Engineer: The target is a DUF551 domain-containing protein from Rhodoblastus acidophilus: MASEWIKLTDRDNGEPIFVNMANALTVQRGNKCSLIWLPTGVDDESTLEVVETPEQIFDLLKLSRAG

The starting antibody Fv is: VH: EVQLVESGGGLVQPGGSLRLSCAASGFTLSNNRMHWVRQAPGKGLEWVASILATVNLTYYADSVKGRFTISADTSKNTAYLQMNSLRAEDTAVYYCARDDSSSPYRRRNGFAYWGQGTLVTVSS VL: DIQMTQSPSSLSASVGDRVTITCRASQDIRNRLAWYQQKPGKAPKLLIYSATSLQSGVPSRFSGSRSGTDFTLTISSLQPEDFATYYCQQSDPLSDSYTFGQGTKVEIK

Structure prediction before any mutation:
């Protein structure tokens, strides 16, 4: 069964963060990073900032879905 | 207690080099995004560079790209700013600061911890 | 790069006055804005983070607000210890930099 969970890297502290990409609305390119908008309802301005580029995120998601 | 202590400032000739240190205590430097911010005499604050050491993620202001290098030594809990090809306009007090994030969902967008600063004077 | 236009560059005020300082970002930075106070010979002190949130230990007379790309720092009743220079700073991860405004010097009238 394919998975939407991928392991990403928090841009503020370099620690792993596991993200359910089924909840992602947009992946926006930043400078050497990405912003992932997740409508969790905790904070209207909340986004995840990760060190991975959009291309790296989608490569990881492709691998997770294949497994 | 969180502390940041800058050192390595001094008088240097134009075209010279200087290395600043920011010794951190009370937290693990490599897990926190660290910044250098400078302030020329009588002028405002200017961000210079940042590093997240665990992933070697660095950013530079355009005014210093190609001349300055930010780095860290995790075993010494210390960040560095290597300044080459120094110019008179690089004369400033240099502060190191810690980016104060609390979680990936509820970021604090500010520098809550600063060092005392170290003066760099570039003069003939 | 994102430019931060801070105004006024200086102002004179009396103890008890309401003081308003503004910062305008050249593009949308959401809530990625901080306000700092700096006194001569000292490092800056964080007052407001995330545009509107009061940093721990900062008196409640300080507040931040946002309308689009316009940000405001308000001191509701100026105290003697509030005479200082104030800076805004953006930290939007979409940009190459952590741009400061040019500062606002608040002086005693």
């Amino acid at each position: 069964m394919a998975s939407e969970w991928i392991k990403l890297t928090d841009r503020d502290n370099g620690e792993p963060i596991f993200v359910n990409m089924a909840n992602a609305l947009t992946v926006q390119r930043g400078n050497k990073c990405s912003l992932i908008w997740l409508p969790t309802g905790v904070d209207d301005e909340s986004t995840l900032e990760v060190v991975e580029t959009p291309e790296q995120i989608f490569d990881l998601l492709k691998l997770s879905r294949a497994g | 207690e969180v502390q940041l202590v800058e050192s390595g400032g001094g008088l240097v000739q134009p075209g010279g080099s200087l290395r600043l240190s920011c010794a951190a205590s009370g937290f693990t430097l490599s897990n926190n995004r660290m910044h250098w911010v400078r302030q020329a005499p009588g002028k405002g604050l200017e961000w210079v560079a940042s590093i997240l050491a665990t992933v070697n993620l660095t950013y530079y202001a355009d005014s210093v790209k190609g001349r300055f290098t930010i780095s860290a030594d995790t075993s010494k809990n210390t960040a560095y700013l290597q300044m080459n090809s120094l110019r008179a306009e690089d004369t400033a007090v240099y502060y190191c600061a810690r980016d104060d994030s609390s979680s990936p969902y509820r970021r604090r967008n500010g520098f809550a911890y600063w060092g005392q600063g170290t003066l760099v004077t570039v003069s003939s | 790069d994102i430019q931060m236009t801070q105004s006024p560059s200086s102002l004179s005020a009396s103890v008890g006055d309401r003081v308003t300082i503004t910062c305008r970002a050249s593009q949308d930075i959401r809530n990625r804005l901080a306000w700092y106070q700096q006194k001569p010979g000292k490092a800056p002190k964080l007052l407001i983070y995330s545009a509107t949130s009061l940093q721990s230990g900062v008196p409640s007379r300080f507040s931040g607000s946002r309308s689009g790309t316009d940000f405001t720092l308000t001191i509701s009743s100026l105290q003697p210890e509030d005479f200082a220079t104030y800076y805004c700073q953006q930290s939007d991860p979409l940009s190459d930099s952590y741009t400061f405004g040019q500062g606002t010097k608040v002086e005693i009238k």

Where do they meet?

Analyst: Around the target's Arg11–Asp12–Asn13 loop, its Asn31–Lys32 loop, and a patch including Leu35, Glu45 and Glu49. All structures and binding changes here are a model's predictions, not measurements. H: and L: mark the antibody's heavy and light chains, each numbered sequentially, and unprefixed residues are the target's.

Engineer: The first trial combines H:Tyr59→Phe, H:Arg107→Gly and L:Asp96→Glu. The CDR-H2 tyrosine hydrogen-bonds to Arg11 and Asn31's backbone, the CDR-H3 arginine forms salt bridges with Asp12 and Glu49, and the CDR-L3 aspartate hydrogen-bonds to Asn31. Is this bad news for binding?

Analyst: Yes, the prediction is bad news. Phenylalanine keeps tyrosine's packing but has no hydroxyl for hydrogen bonding, glycine loses the salt bridges, and glutamate merely rests against Asn31. The lost polar contacts probably matter, though no mutation is isolated.

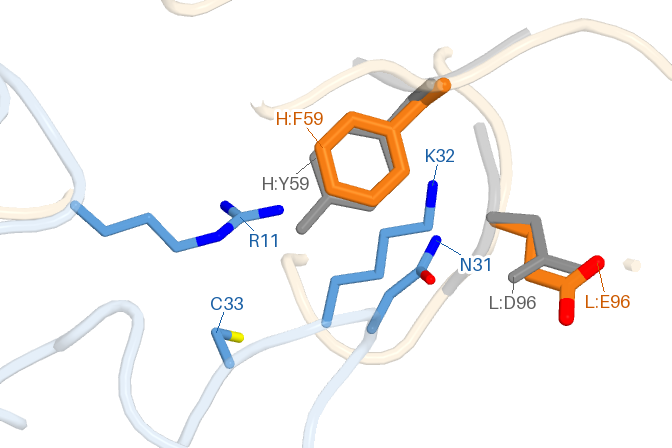
H:Tyr59→Phe and L:Asp96→Glu near Arg11, Asn31 and Lys32, with old side chains gray, new ones orange and target residues blue. The close-ups each come from a single predicted structure, whose polar contacts are dashed; the discussion ignores those that don't recur across predictions.

Engineer: Next come H:Leu52→Phe, H:Thr54→Ala and H:Val55→Ile in CDR-H2. Leucine lies against Asp12 and Asn13, while the others graze Gly14. Claim: this variant and the running best bind about equally. True or false?

Analyst: False; it is predicted to bind worse. Phenylalanine shifts toward Arg11, isoleucine also meets Arg11, and alanine contacts Asn13. Extra bulk may unsettle the fit, but the contacts offer no clear explanation.

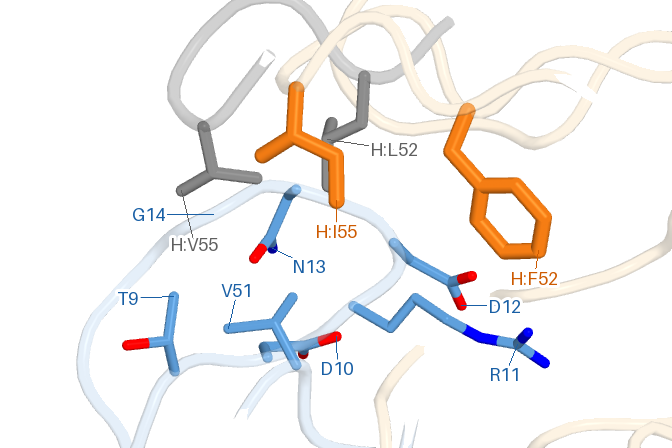
H:Leu52→Phe and H:Val55→Ile beside Arg11, Asp12 and Asn13.

Engineer: Consider H:Ser30→Thr, H:Asn32→Thr and L:Arg32→Thr. The CDR-H1 pair makes no steady contact, and the CDR-L1 arginine pairs with Glu49. Does this sacrifice binding strength?

Analyst: Yes, predicted strength falls. The heavy-chain threonines only brush the target, and L:Thr32 loses touch. A short, neutral side chain cannot replace that salt bridge, the likeliest cost.

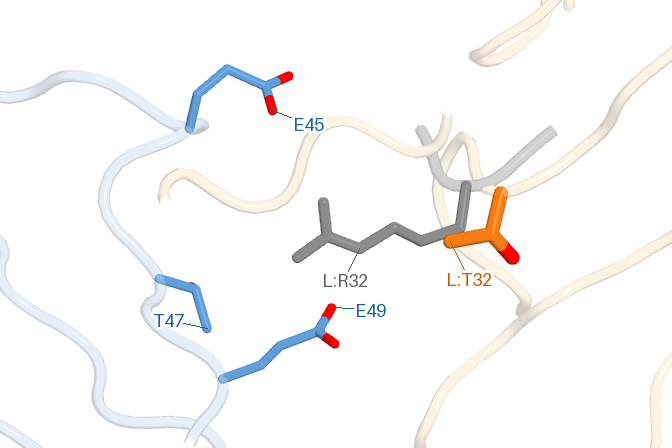
L:Arg32→Thr near Glu45, Thr47 and Glu49.

Engineer: Take H:Pro104→Ala, L:Pro93→Glu and L:Leu94→Ser. The CDR-H3 proline touches Ile17. In CDR-L3, proline contacts Leu35 and Glu49, and leucine contacts Gln28 and Leu35. Does this variant outperform the running best?

Analyst: No, it is predicted to underperform. Alanine and serine gain backbone hydrogen bonds, but leucine's packing disappears and L:Glu93 sits beside Glu49. Charge repulsion and lost hydrophobic cover plausibly outweigh the gains.

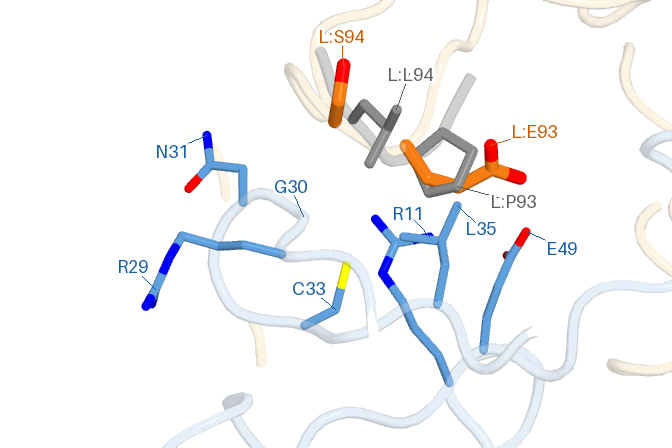
L:Pro93→Glu and L:Leu94→Ser near Asn31, Leu35 and Glu49.

Engineer: Characterise the outcome of H:Asn32→Tyr alone, where asparagine has no steady contact.

Analyst: Predicted binding is essentially unchanged. The ring only skims Asp12, apparently too peripheral to matter.

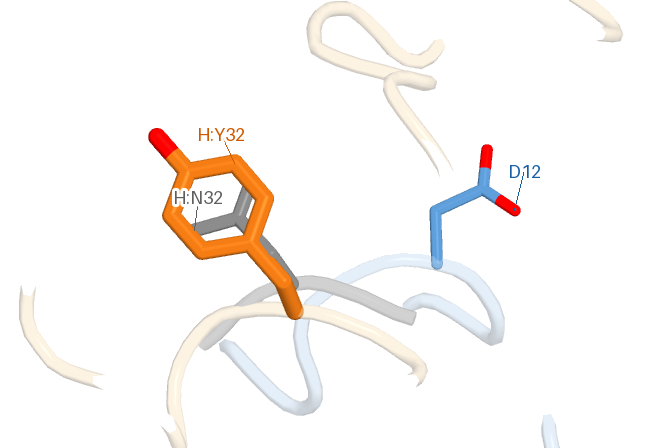
H:Asn32→Tyr near Asp12.

Engineer: Now H:Asn31→Ile, H:Tyr59→Ile and L:Asn31→Val. The heavy-chain asparagine brushes Asp12, Asn13 and Glu15, tyrosine spans Arg11, Asn31 and Lys32, and the light-chain asparagine's backbone bonds to Glu45. Is that bad news?

Analyst: Yes, binding is predicted to weaken. H:Ile31 stays peripheral, L:Val31 contacts Asp44 instead, and H:Ile59 hardly reaches Asn31. Losing tyrosine's ring and hydroxyl, which bridge both target loops, is a likely contributor.

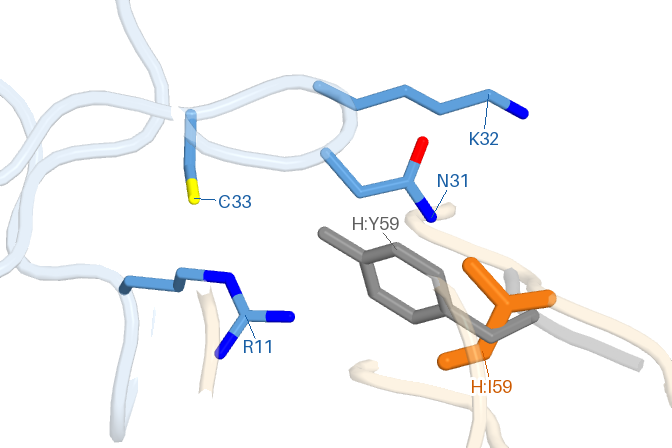
H:Tyr59→Ile near Arg11, Asn31 and Lys32.

Engineer: L:Asp96→Gly removes the side chain that hydrogen-bonds to Asn31. Claim: binding stays about equal. True or false?

Analyst: False; the variant is predicted to bind better and becomes the running best. Glycine only grazes Asn31, so contacts don't explain the gain. Perhaps its flexibility helps CDR-L3 settle, or shedding a negative charge suits this acidic surface.

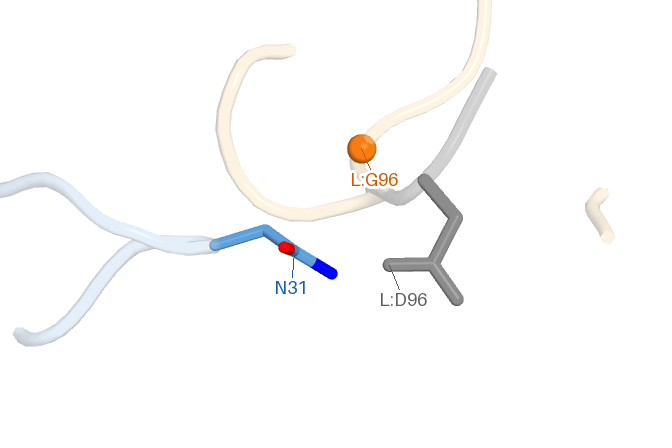
L:Asp96→Gly beside Asn31.

Engineer: With that glycine kept, the next trial makes H:Arg33→Gln, H:Tyr105→Phe and L:Arg30→Tyr. H:Arg33 in CDR-H1 pairs with Asp12 and bonds to Arg11's backbone, close to its positive charge. H:Tyr105 brushes Ile17 and Leu48, and L:Arg30 now pairs with Glu49. Is strength sacrificed?

Analyst: No, predicted strength is preserved, and the running best stands. Glutamine keeps the backbone bond, phenylalanine stays marginal, and L:Tyr30 bonds to Asp43's backbone. Relief from repulsion with Arg11 may offset the lost salt bridges.

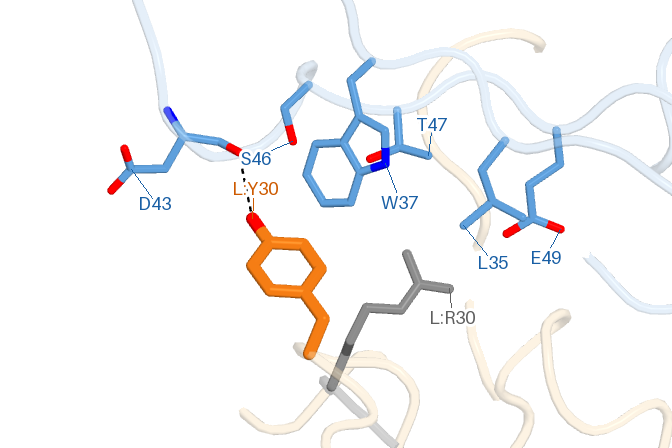
L:Arg30→Tyr near Trp37, Asp43 and Glu49.

Engineer: Then H:Val55→Lys, L:Leu94→Gln and L:Tyr98→Gln. Valine lightly touches Thr9, Gly14 and Val51, leucine covers Gln28 and Leu35, and the CDR-L3 tyrosine hydrogen-bonds to Arg11. Does this outperform the running best?

Analyst: No, it underperforms badly in the prediction. Lysine lies against Thr9, but L:Gln94 makes only glancing contacts and L:Gln98 none that last. H:Arg33 also loses its bond to Arg11. Loosening the hold on Arg11 and Leu35 together may explain the drop.

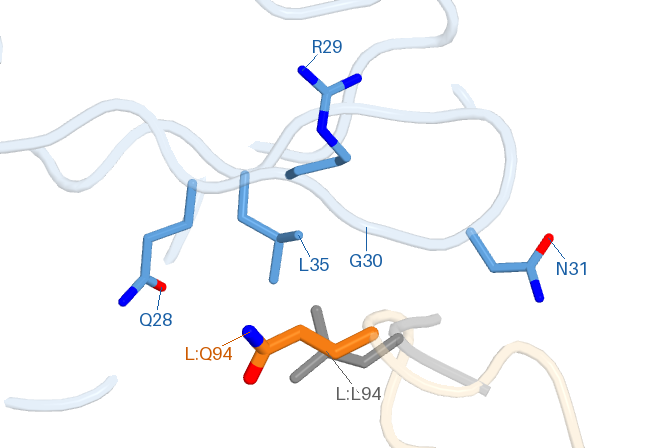
L:Leu94→Gln near Gln28, Asn31 and Leu35.

Engineer: Characterise H:Leu52→Asn, H:Leu57→Asp and L:Leu94→Gln. These leucines rest against the Arg11 loop, Lys32, and Gln28 with Leu35, respectively.

Analyst: Predicted binding is impaired. Asparagine bonds to the backbone of Arg11 and Asp12, and glutamine to Gln28, while aspartate leaves Lys32. Polar groups pay to shed water, so the new bonds probably fail to repay the lost packing.

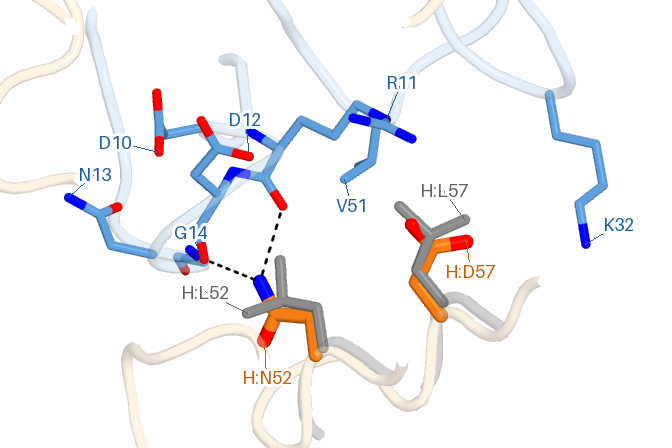
H:Leu52→Asn and H:Leu57→Asp near Arg11, Asp12 and Lys32.

Engineer: In the running best, H:Asn31 hydrogen-bonds to Glu15 and Asn13's backbone. Is H:Asn31→Gln bad news?

Analyst: No, the prediction is neither good nor bad. The longer amide keeps the Glu15 bond, and the Asn13 bond seems dispensable.

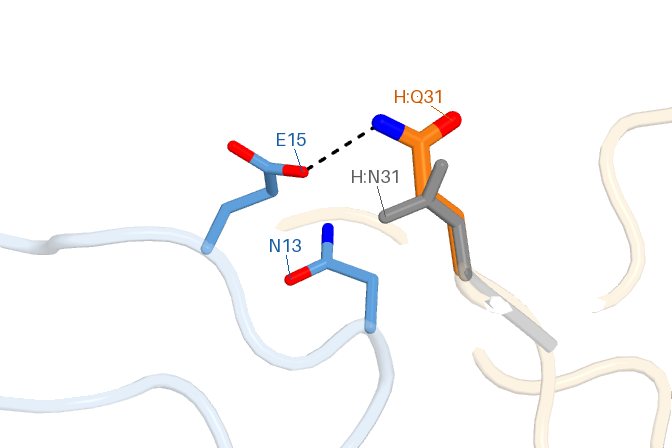
H:Asn31→Gln beside Asn13 and Glu15.

Engineer: L:Arg30→Tyr comes alone, replacing a partner of Glu49. Claim: variant and running best bind about equally. True or false?

Analyst: True, as modelled. Tyrosine just brushes Asp43 and Asp44. The salt bridge may be redundant, since L:Arg32 also pairs with Glu49 in the running best.

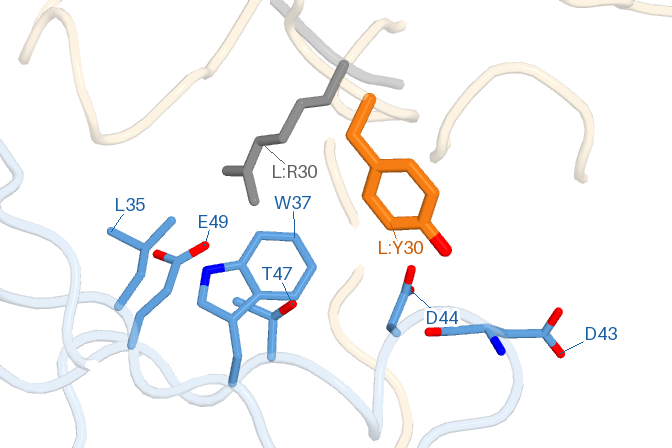
L:Arg30→Tyr near Asp43, Asp44 and Glu49.

Engineer: Next are H:Asn31→Ser, H:Thr54→Tyr and L:Arg32→Ser. Asparagine bonds to Asn13 and Glu15, threonine grazes Asn13 and Gly14, and arginine pairs with Glu49 near Arg11. Do they sacrifice strength?

Analyst: Yes, the predicted loss is large. Tyrosine settles against Gly14, but H:Ser31 loses the hydrogen bonds and L:Ser32 has no steady contact. As with threonine earlier, losing L:Arg32's salt bridge is a suspect, though the blame may be shared.

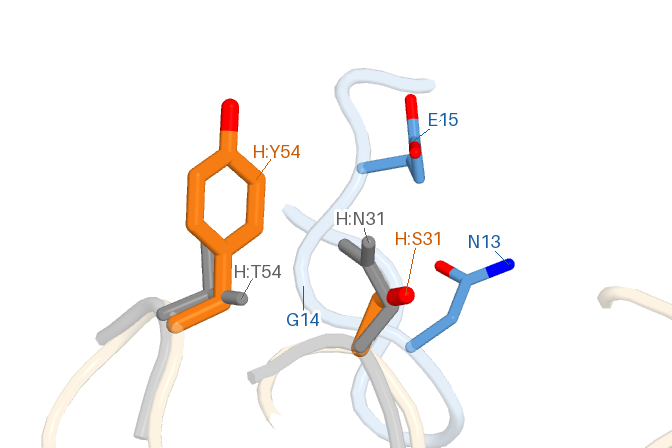
H:Asn31→Ser and H:Thr54→Tyr near Asn13, Gly14 and Glu15.

Engineer: Take H:Arg33→Gln, H:Thr54→Asn and H:Asn109→His. Arginine engages Arg11 and Asp12, threonine skims Asn13 and Gly14, and the CDR-H3 asparagine has no steady contact. Does this outperform the running best?

Analyst: Yes, it is predicted to outperform, and all three mutations carry forward. H:Asn54 hydrogen-bonds to the backbone of Asn13 and Gly14, glutamine holds Arg11's backbone without repulsion, and histidine grazes Asp12. Neutral amides seem suited to this loop's exposed backbone, but none earns individual credit.

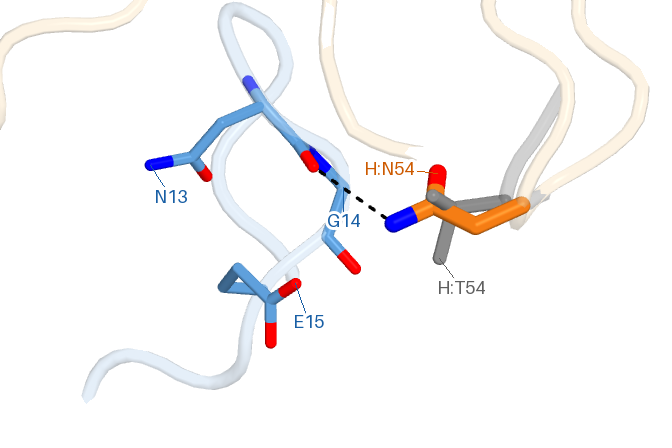
H:Thr54→Asn beside Asn13, Gly14 and Glu15.

Engineer: Characterise H:Leu52→Arg, H:Leu57→His and H:Tyr59→Gln. The originals contact Asn13, Lys32, and Arg11 with Asn31 and Lys32, respectively.

Analyst: Predicted binding is severely impaired. No reliable bound arrangement emerges, so the new contacts are unknown. Stripping CDR-H2 of its hydrophobic face and adding positive charge near Arg11 are plausible causes.

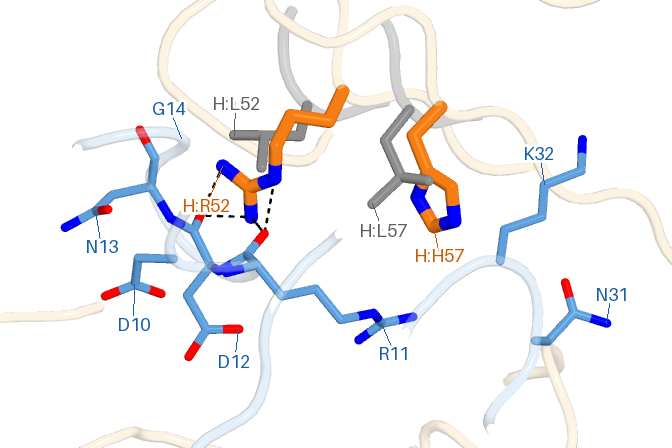
H:Leu52→Arg and H:Leu57→His with Arg11, Asn13 and Lys32.

Engineer: Now H:Asn31→Asp, L:Arg30→Lys and L:Pro93→Ile. Asparagine bonds to Glu15, arginine now engages Asp44, Thr47 and Glu49, and proline lies against Leu35 and Glu49. Is this bad news?

Analyst: Yes, very bad news in the prediction. Aspartate faces Glu15's like charge, lysine moves to Trp37, and isoleucine adds contacts with Arg11 and Cys33. Repulsion and the loss of proline's rigidity could outweigh that extra packing.

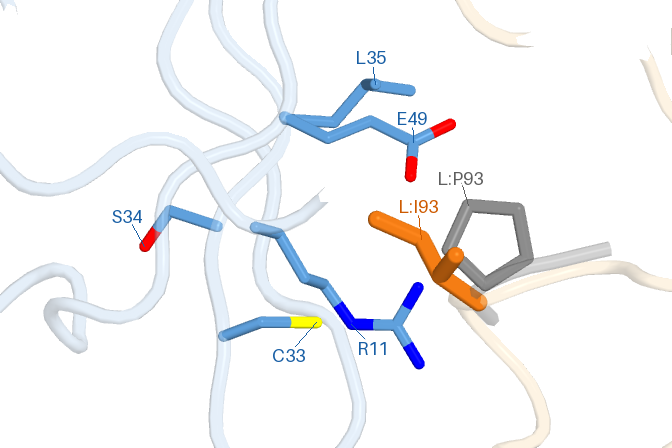
L:Pro93→Ile near Arg11, Cys33, Leu35 and Glu49.

Engineer: L:Arg30→Tyr is tried alone on this running best, where arginine bonds to Asp44, Thr47 and Glu49. Claim: they bind about equally. True or false?

Analyst: True, they are predicted to bind alike, so arginine stays. Tyrosine lies against Trp37 and Glu45, apparently an even trade of polar bonds for packing.

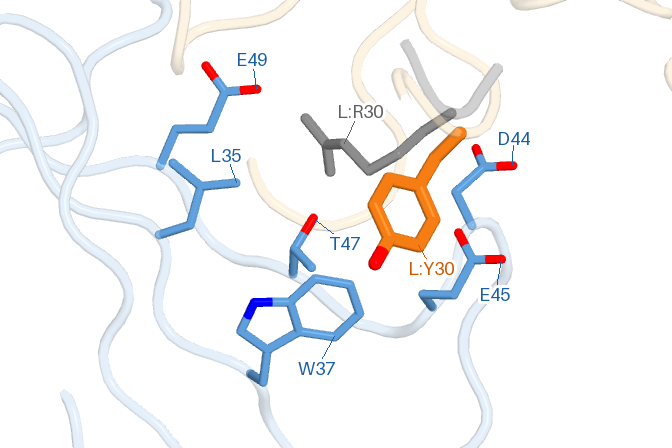
L:Arg30→Tyr near Trp37, Glu45 and Glu49.

Engineer: Consider H:Tyr105→Phe, L:Arg30→Tyr and L:Asp92→Ser. Arginine has those same partners, while the tyrosine and the CDR-L3 aspartate lack steady contacts. Is strength sacrificed?

Analyst: No, predicted strength improves, making this the running best. L:Tyr30 hydrogen-bonds to Gln28 and covers Leu35, Trp37 and Glu45, while L:Arg32 gains a bond to Thr47. Phenylalanine brushes Val42, and serine has no steady contact. L:Arg30→Tyr alone makes little difference, so the gain seems to need its companions. Removing the aspartate may ease the approach to this acidic patch.

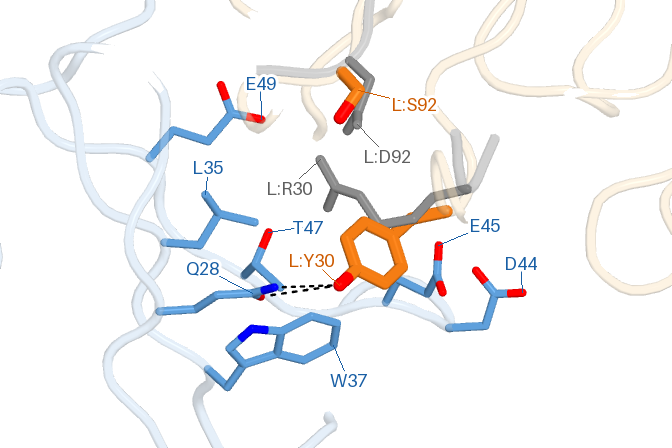
L:Arg30→Tyr and L:Asp92→Ser near Gln28, Leu35, Trp37 and Glu45.

Engineer: Which design is best overall?

Analyst: That last one, which is predicted with a confident interface and far better binding than the start. It carries H:Arg33→Gln, H:Thr54→Asn, H:Tyr105→Phe, H:Asn109→His, L:Arg30→Tyr, L:Asp92→Ser and L:Asp96→Gly.

Its sequence is: VH: EVQLVESGGGLVQPGGSLRLSCAASGFTLSNNQMHWVRQAPGKGLEWVASILANVNLTYYADSVKGRFTISADTSKNTAYLQMNSLRAEDTAVYYCARDDSSSPFRRRHGFAYWGQGTLVTVSS VL: DIQMTQSPSSLSASVGDRVTITCRASQDIYNRLAWYQQKPGKAPKLLIYSATSLQSGVPSRFSGSRSGTDFTLTISSLQPEDFATYYCQQSSPLSGSYTFGQGTKVEIK

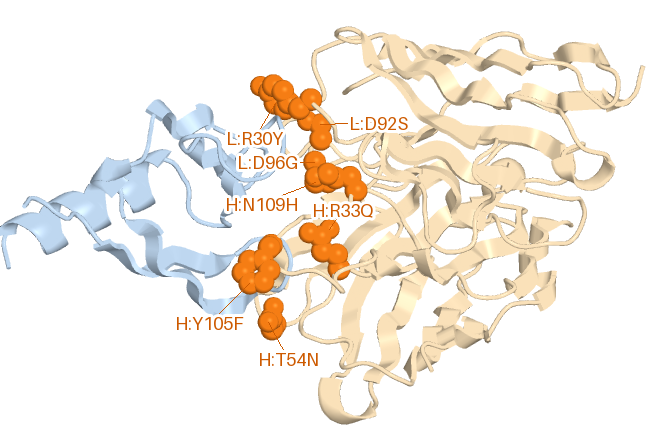
The whole final complex, with the target pale blue, the binder pale orange and side chains that differ from the start as orange spheres.

Engineer: What does this target want from a binder?

Analyst: The predictions favor a hydrophobic CDR-H2 face, with H:Leu52 on the Arg11 loop, H:Leu57 on Lys32, and H:Tyr59 hydrogen-bonding to Arg11 and Asn31. The Arg11 loop's backbone suits neutral amides such as H:Gln33 and H:Asn54, with H:Arg107 beside Asp12. On the light chain, they favor L:Pro93 and L:Leu94 against Leu35, a long positive side chain at L:Arg32 for Glu49, and glycine at L:96. L:Tyr30 fits over Leu35 and Trp37 in the right company.

The predictions argue against acidic residues facing Glu15 or Glu49, polar replacements for the interface leucines, and giving up H:Tyr59 or L:Arg32. Most of this is inferred from combined mutations, and only L:Asp96→Gly improves predicted binding when tried alone.